The starting design is an antibody Fv directed at a cupin 2 conserved barrel domain protein from Frankiaceae. It sits across one strand of the target and the loops beside it.

Target sequence: MAATFTDTNELGWEEVPDAWRGKSAEGEPGVRFKRFQTGSPIVPLAMLVEYEPGHHEREHSHPESEFFFMLEGEMRVLDQSVVPGTLVFLAARSSYSIMTGTAGARFLRLQHAS

Starting design: VH: QVQLQQSDAELVKPGASVKISCKASGYDLNNDFIHWVKQKPEQGLEWIGYIFPGDDYTKYNEKFKGKATLTADKSSSTAYMQLNSLTSEDSAVYFCKMGQQNYWGQGTTLTVSS VL: DIVMTQSQKFMSTSLGNRVSVTCKASQNVRDRLAWFQQKPGQSPKTLIYSASRRASGVPDRFTGSGSGTDFTLTINNVQSEDLAEYFCQQSRSSPETFGGGTKLEIK

Predicted structure:
Amino acid sequence: MAATFTDTNELGWEEVPDAWRGKSAEGEPGVRFKRFQTGSPIVPLAMLVEYEPGHHEREHSHPESEFFFMLEGEMRVLDQSVVPGTLVFLAARSSYSIMTGTAGARFLRLQHAS
Amino acid sequence: QVQLQQSDAELVKPGASVKISCKASGYDLNNDFIHWVKQKPEQGLEWIGYIFPGDDYTKYNEKFKGKATLTADKSSSTAYMQLNSLTSEDSAVYFCKMGQQNYWGQGTTLTVSS
Amino acid sequence: DIVMTQSQKFMSTSLGNRVSVTCKASQNVRDRLAWFQQKPGQSPKTLIYSASRRASGVPDRFTGSGSGTDFTLTINNVQSEDLAEYFCQQSRSSPETFGGGTKLEIK
């Protein structure tokens, strides 16, 4: 397969299930996504993620490494300000937290498949 | 193009079970939710629940726990809804719907004979 | 459960007119509101998602507005093919819930 093209503007959003957010998320600001690339050993998982204003994601880690490319809004990752155009790399198994301000945040998330 | 093809109408007796299928084509089922919706003319639309076939995650409307069971077969790109212990209140049209795509299945009419 | 209320069960209008279908949520659903069109004997069709985003292939005479608890679907220049029932749905909180529907008649 040579190339695939996905117009993410043609996709709708889905709410991230509470169970994937640690179940303490009820009543919290929401998280929604558009998922358009299923991960495999040689292809990263790809999705757009949008946090509502005031979102706070408690410290957690993933076995995979990740990139966030910031598209819109503002958030803090490990107390660093992340604004549009910022590329964040999170090493496999590193711990981090996320906080958004009044603007919320939208970013591309790529996760290296295990 | 994305399509959802549902199984044919069913006429069944009270107390029986039925399994309605929803086959997706033109889209990777692992990247989206499949929602199920019940429609009775006088009662409008009710959300039954969804399944995320990528990891078999399900969420049910409490009203349908024990009545409906959602499953998926990723190799055939098909989602299923089983309805148990049927009564006349289960007579309805049932739809499947993709979460991110703007497509609904054509509907499956279930008639529970009196 | 979040109750979605469409206070107008029936609406009647003439070709070319502008109509507004309203939907009220019992709790803040932010912009997680969709509008669906269902013609007699057919499956629903998504018109609007995220309160105001038009789905692909939907004519621009359909617009959605509002956020939080009060939402409106506006149909400008009503056409004969707009004879249908219109439903809102919130997806902010589980269970997802639908409004009771508004049937649009064209005289």

Residues are numbered sequentially along each chain, not by an antibody scheme. VH Phe33, Phe52 and Tyr57 cover a patch formed by target Pro17, Trp20 and Phe33, while VH His35 hydrogen-bonds to target Glu14 and VH Gln100 to the target backbone. VL is more polar, with several arginines gathered around target Glu52. All structures and outcomes here are computed predictions, and real binding may differ. Each design is compared with its parent sequence, the best found up to that point.

## Design 1: VH Phe33Glu

VH Phe33, which lies against target Glu14, Pro17 and Phe33, becomes glutamate. This variant is predicted to bind far worse, and no reliable pose emerges. A likely reason is that the change puts a negative charge beside target Glu14.

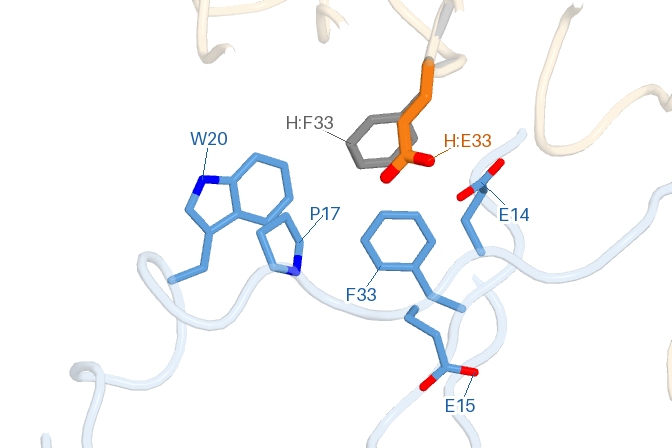
VH Phe33Glu is overlaid on the parent pose, with the old side chain gray, the new one orange, and target residues including Glu14, Pro17 and Phe33 blue. These views use one predicted model apiece and draw its polar contacts as dashes; some don't hold up in repeat predictions, and the text doesn't count them.

## Design 2: VH Tyr50Thr

Threonine replaces VH Tyr50, a CDR-H2 residue that only grazes target Pro17. The predicted effect is strongly unfavorable, leaving the placement of the Fv uncertain. So slight a contact does not explain the loss, though a long side chain here may support neighboring residues.

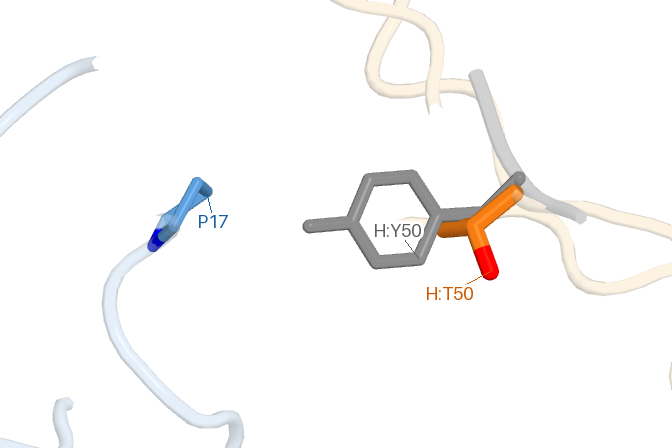
VH Tyr50Thr is shown with target Pro17.

## Design 3: VL Ser56Arg

VL Ser56 in CDR-L2 hydrogen-bonds to target Glu10. Changing it to arginine seems to enhance predicted affinity. The hydrogen bond becomes a salt bridge, and this charge pairing probably accounts for the gain, although contacts also shift elsewhere. VL Arg56 enters the parent sequence.

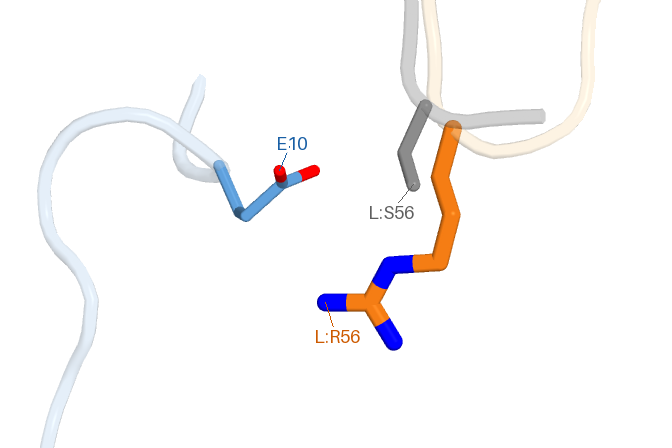
VL Ser56Arg is shown with target Glu10.

## Design 4: VH Asn30Thr and Asn31Asp, VL Arg56Ser

VH Asn30 brushes target Thr38, while VH Asn31 hydrogen-bonds to it and rests on target Phe36 and Gln37. VL Arg56 pairs with target Glu10. Set against the parent sequence, the triple variant is far inferior in predicted binding and has no dependable pose. Losing the salt bridge and adding a charge at VH position 31 may both contribute.

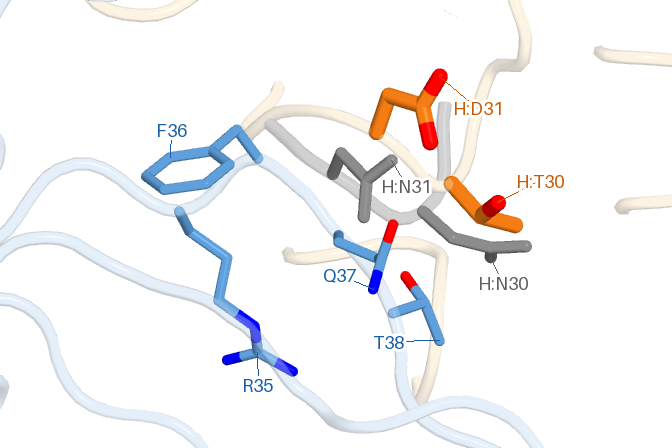
VH Asn30Thr and Asn31Asp are overlaid on the parent pose beside target Arg35 through Thr38.

## Design 5: VH Asn31Glu, Phe33Trp and Gly99Leu

VH Asn31 lies along target Phe36 through Thr38, VH Phe33 meets target Glu14 and Phe33, and VH Gly99 just reaches target Glu14. Expected affinity after the three changes stands far below that of the parent sequence. The complex cannot be placed with confidence. All three residues grow, so crowding is plausible, but none can be singled out.

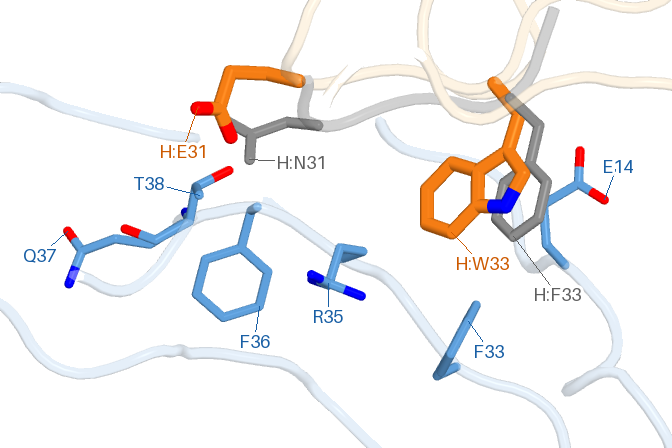
VH Phe33Trp and Asn31Glu are overlaid on the parent pose near target Glu14, Phe33, Phe36 and Thr38.

## Design 6: VH Phe33Met

Methionine replaces the VH Phe33 ring that contacts target Glu14 and Phe33. The variant is predicted to bind about as well as the parent sequence and is not carried forward. Methionine keeps both contacts and reaches target Pro17, suggesting that an aromatic ring is unnecessary.

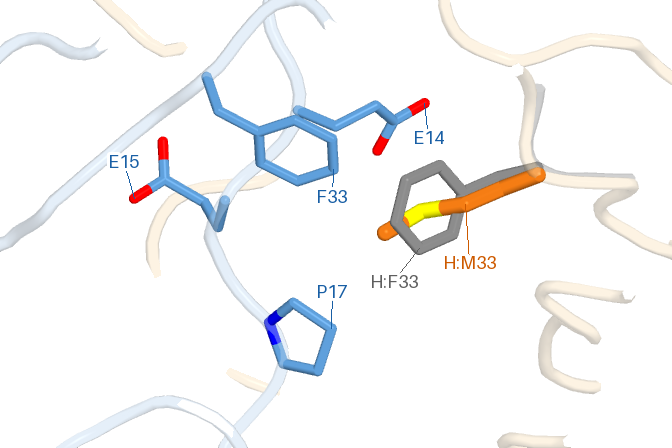
VH Phe33Met is shown with target Glu14, Glu15, Pro17 and Phe33.

## Design 7: VH Phe33Val

The same ring now gives way to the smaller valine. The change has essentially no predicted effect, and the parent sequence stands. Valine touches only target Glu14, but VH Phe52 picks up target Phe33, which may compensate.

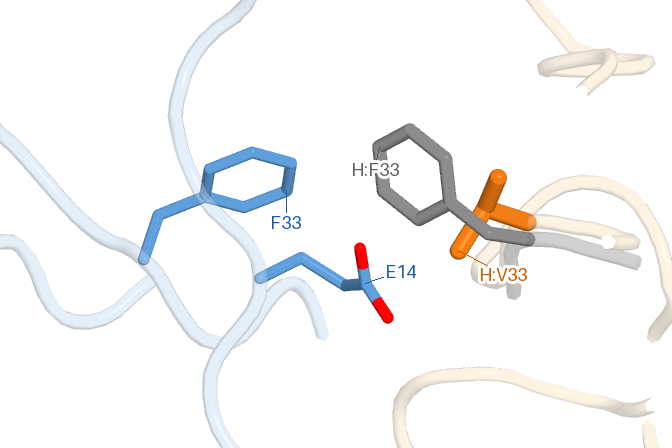
VH Phe33Val is shown with target Glu14 and Phe33.

## Design 8: VL Arg32Trp

VL Arg32 in CDR-L1 forms salt bridges with target Glu15 and Glu52, despite lying near the like-charged target Arg32. Tryptophan here seems to diminish predicted affinity sharply, and no trustworthy pose results. A bulky neutral ring presumably cannot replace a charge held between acidic groups.

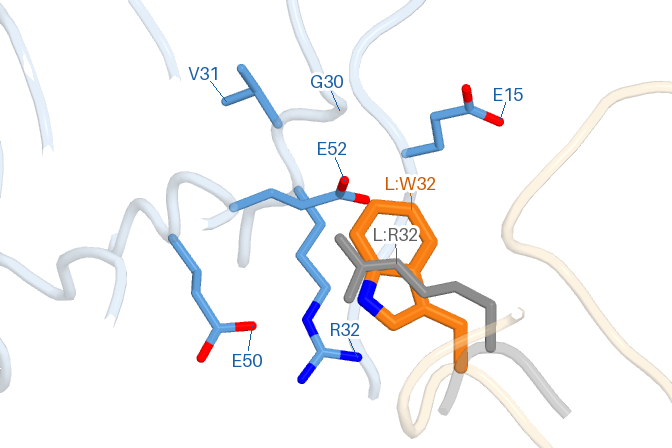
VL Arg32Trp is shown with target Glu15, Arg32 and Glu52.

## Design 9: VH Asp55Ile

VH Asp55 in CDR-H2 rests on target Trp20 and forms a salt bridge with target Arg35. Compared with the parent sequence, the isoleucine variant has inferior computed binding. It keeps the tryptophan contact but loses the salt bridge, the likely cost, even though VH Lys59 gains one with target Asp18.

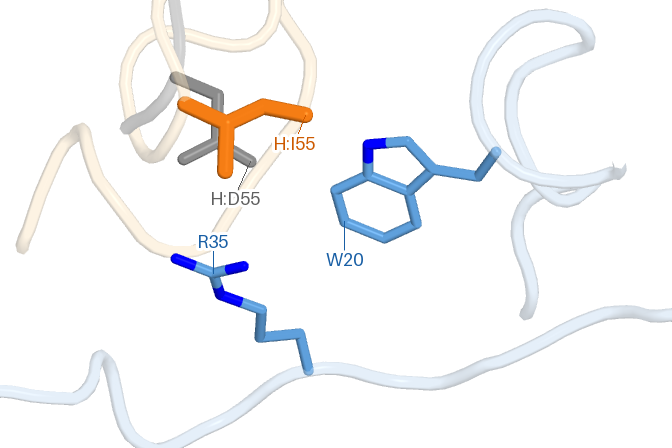
VH Asp55Ile is shown with target Trp20 and Arg35.

## Design 10: VH Gly99His

VH Gly99 in CDR-H3 makes only glancing contact with target Glu14. With histidine there, modelled affinity falls far below that of the parent sequence, and the pose is unresolved. The loop may need the small size or backbone freedom of glycine.

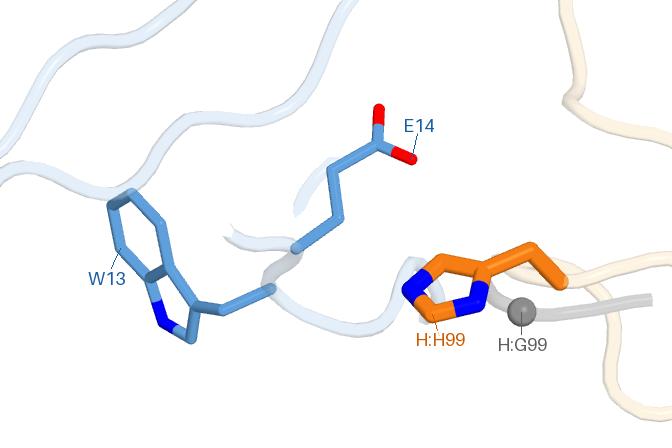
VH Gly99His is shown with target Trp13 and Glu14.

## Design 11: VH Gln100Arg, VL Arg56Ser and Ser91His

VH Gln100 hydrogen-bonds to the backbone of target Gly12 and Arg35 and lies against target Lys34. VL Arg56 pairs with target Glu10, and VL Ser91 skims target Glu15. The variant is expected to bind far worse, with no well-defined complex. An arginine near target Lys34 and Arg35 could be repelled, but the other changes, including the lost salt bridge, confound that reading.

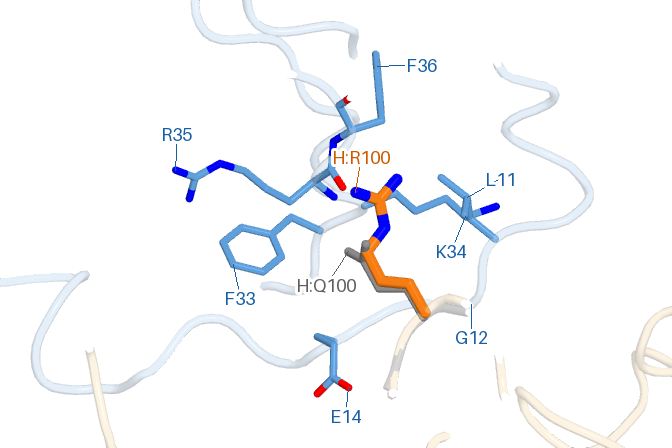
VH Gln100Arg is overlaid on the parent pose near target Gly12, Lys34 and Arg35.

## Design 12: VH Phe33Val, VL Arg30Lys and Tyr49Glu

VH Phe33 contacts target Glu14 and Phe33, and VL Arg30 forms a salt bridge with target Glu52. The framework residue VL Tyr49 rests on target Gly12 and hydrogen-bonds to the backbone of target Asn9. Together the changes are predicted to be favorable, and all three enter the parent sequence.

VH Val33 keeps target Glu14, while VL Lys30 only grazes target Glu52, and VL Glu49 target Leu11 and Gly12. These thinner contacts do not explain the gain. A small repositioning may, since VH Asn30 gains a backbone hydrogen bond to target Arg35 and VH Asp32 no longer sits close to target Glu14.

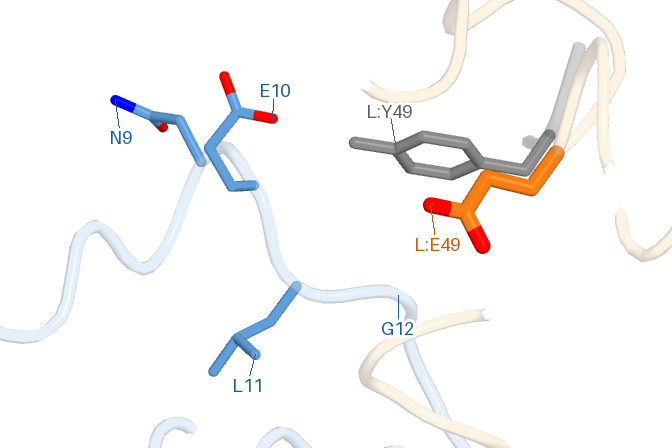
VL Tyr49Glu is shown with target Asn9 through Gly12.

## Design 13: VH Asp55Tyr and Tyr57Pro, VL Asp31Ile

VH Asp55 and VL Asp31 form salt bridges with target Arg35 and Arg32, respectively, and VH Tyr57 covers target Pro17 and Trp20. Replacing all three appears to diminish computed affinity greatly. VH Tyr55 lies against target Arg35 and Leu45, VH Pro57 makes no lasting contact, and VL Ile31 scarcely reaches target Arg32. The lost charge pairs and aromatic cover probably outweigh the new packing.

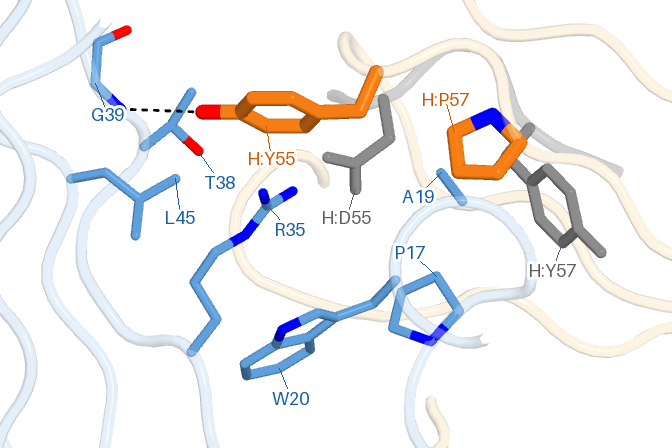
VH Asp55Tyr and Tyr57Pro are shown with target Pro17, Trp20, Arg35 and Leu45.

## Design 14: VH Tyr27Trp, Asn31Leu and Tyr50Lys

VH Tyr27 lightly touches target Leu11 and Arg35, VH Asn31 hydrogen-bonds to target Phe36 and Thr38, and VH Tyr50 grazes target Pro17. Set against the parent sequence, the variant is superior in predicted binding, and all three changes are kept.

VH Trp27 now packs against target Leu11. VH Leu31 lies along target Arg35 through Thr38, with a backbone hydrogen bond to that arginine, and VH Lys50 just reaches target Glu14. VH Tyr57 and Lys59 also engage target Asp18. Better nonpolar packing is a plausible cause, though the credit cannot be divided.

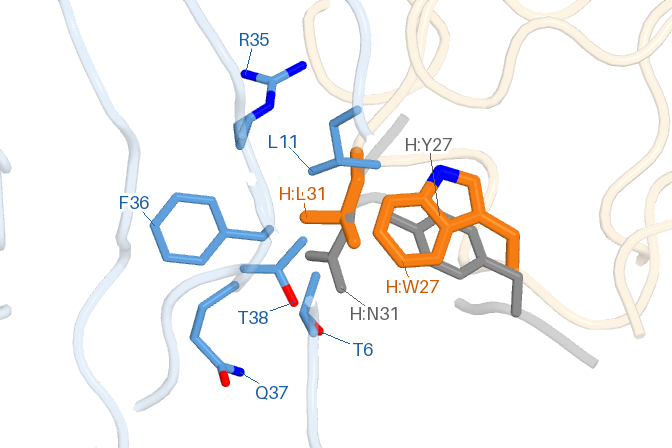
VH Asn31Leu and Tyr27Trp are shown with target Leu11 and Arg35 through Thr38.

## Design 15: VH Asp28Gln, VL Arg32Ile and Ser94Asn

VH Asp28 and VL Ser94 make marginal contact with target Thr38 and Glu26, respectively, whereas VL Arg32 bridges target Glu15 and Glu52. Predicted affinity after these changes stands below that of the parent sequence. VH Gln28 hydrogen-bonds to target Thr38, VL Asn94 has no stable partner, and VL Ile32 hardly meets the glutamates. Losing the arginine's salt bridges is the likeliest cost, perhaps softened as VL Lys30 pairs with target Glu52.

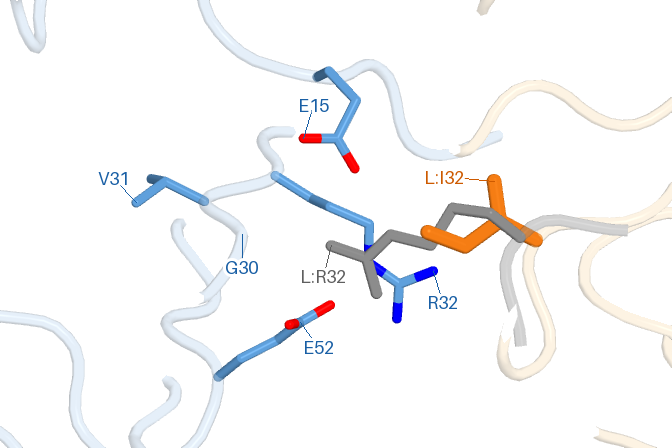
VL Arg32Ile is shown with target Glu15, Arg32 and Glu52.

## Design 16: VH Gln100Asp

Aspartate replaces VH Gln100, which lies on target Lys34 and Arg35 and bonds to the target backbone. The modelled interface binds far worse. The backbone bond to target Gly12 survives, but the other contacts vanish and the new carboxylate sits near target Glu14. Shorter reach and repulsion probably act together.

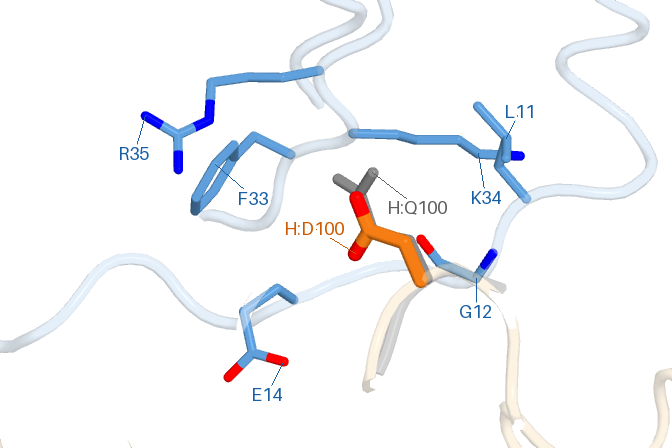
VH Gln100Asp is shown with target Gly12, Glu14, Lys34 and Arg35.

## Design 17: VH Trp27Ser and Leu31Tyr, VL Glu49Asn

VH Trp27 covers target Leu11, VH Leu31 follows target Arg35 through Thr38, and VL Glu49 skims target Leu11 through Trp13. The computed effect of changing all three is unfavorable. VH Ser27 loses hold of the target, and VL Asn49 only brushes target Gly12. VH Tyr31 keeps most of its packing, but both it and VH Asn30 lose their backbone bonds to target Arg35. The result is consistent with a loosened CDR-H1.

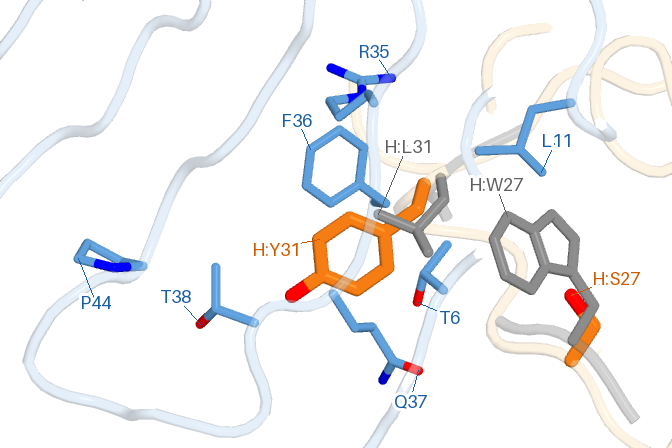
VH Leu31Tyr and Trp27Ser are shown with target Leu11 and Arg35 through Thr38.

## Design 18: VH His35Asn, Gly99Ile and Gln100Leu

VH His35 hydrogen-bonds to target Glu14, VH Gly99 grazes target Gly12 and Glu14, and VH Gln100 bonds to the backbone of target Gly12 and Arg35. The changes seem to diminish expected affinity. VH Asn35 makes no consistent contact, VH Ile99 presses on target Glu14, and VH Leu100 meets target Trp13, Lys34 and Arg35 while keeping only the bond to target Gly12. Added nonpolar contact apparently does not repay the lost hydrogen bonds.

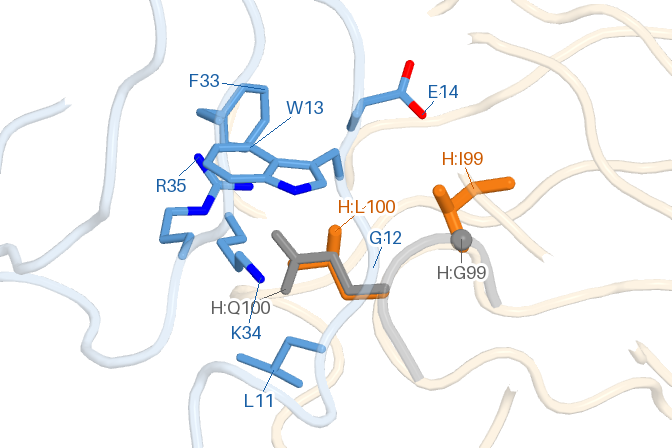
VH Gln100Leu and Gly99Ile are shown with target Gly12, Trp13, Glu14, Lys34 and Arg35.

## What the predictions favor

Design 14 is the best overall, with a confidently modelled interface and far better predicted binding than the start. It carries VH Tyr27Trp, Asn31Leu, Phe33Val and Tyr50Lys, together with VL Arg30Lys, Tyr49Glu and Ser56Arg.

Final sequence: VH: QVQLQQSDAELVKPGASVKISCKASGWDLNLDVIHWVKQKPEQGLEWIGKIFPGDDYTKYNEKFKGKATLTADKSSSTAYMQLNSLTSEDSAVYFCKMGQQNYWGQGTTLTVSS VL: DIVMTQSQKFMSTSLGNRVSVTCKASQNVKDRLAWFQQKPGQSPKTLIESASRRARGVPDRFTGSGSGTDFTLTINNVQSEDLAEYFCQQSRSSPETFGGGTKLEIK

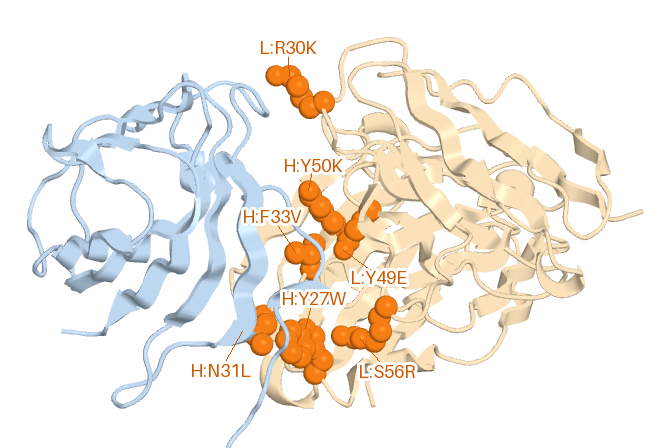
The final complex is shown with the target pale blue, the binder pale orange, and side chains that differ from the start as orange spheres.

The predictions favor a binder that answers this target's charges: arginine at VL 56 for target Glu10, arginine at VL 32 for target Glu15 and Glu52, and aspartate at VH 55 for target Arg35. In CDR-H3 they favor glycine at VH 99 and, at VH 100, a glutamine that reaches the target backbone. VH 33 accepts nonpolar residues as different as phenylalanine, methionine and valine. Evidence from combined changes also supports tryptophan at VH 27 over target Leu11, leucine at VH 31 along the target strand, and histidine at VH 35 bonded to target Glu14.

The predictions disfavor acidic residues at VH 33 or 100, close to target Glu14, and the exchange of salt bridges at VL 32 or VH 55 for hydrophobic bulk. They also advise care where contact looks slight: VH 50 carries tyrosine or lysine in favored designs but fares badly as threonine, and every design that enlarges VH Gly99 loses predicted affinity.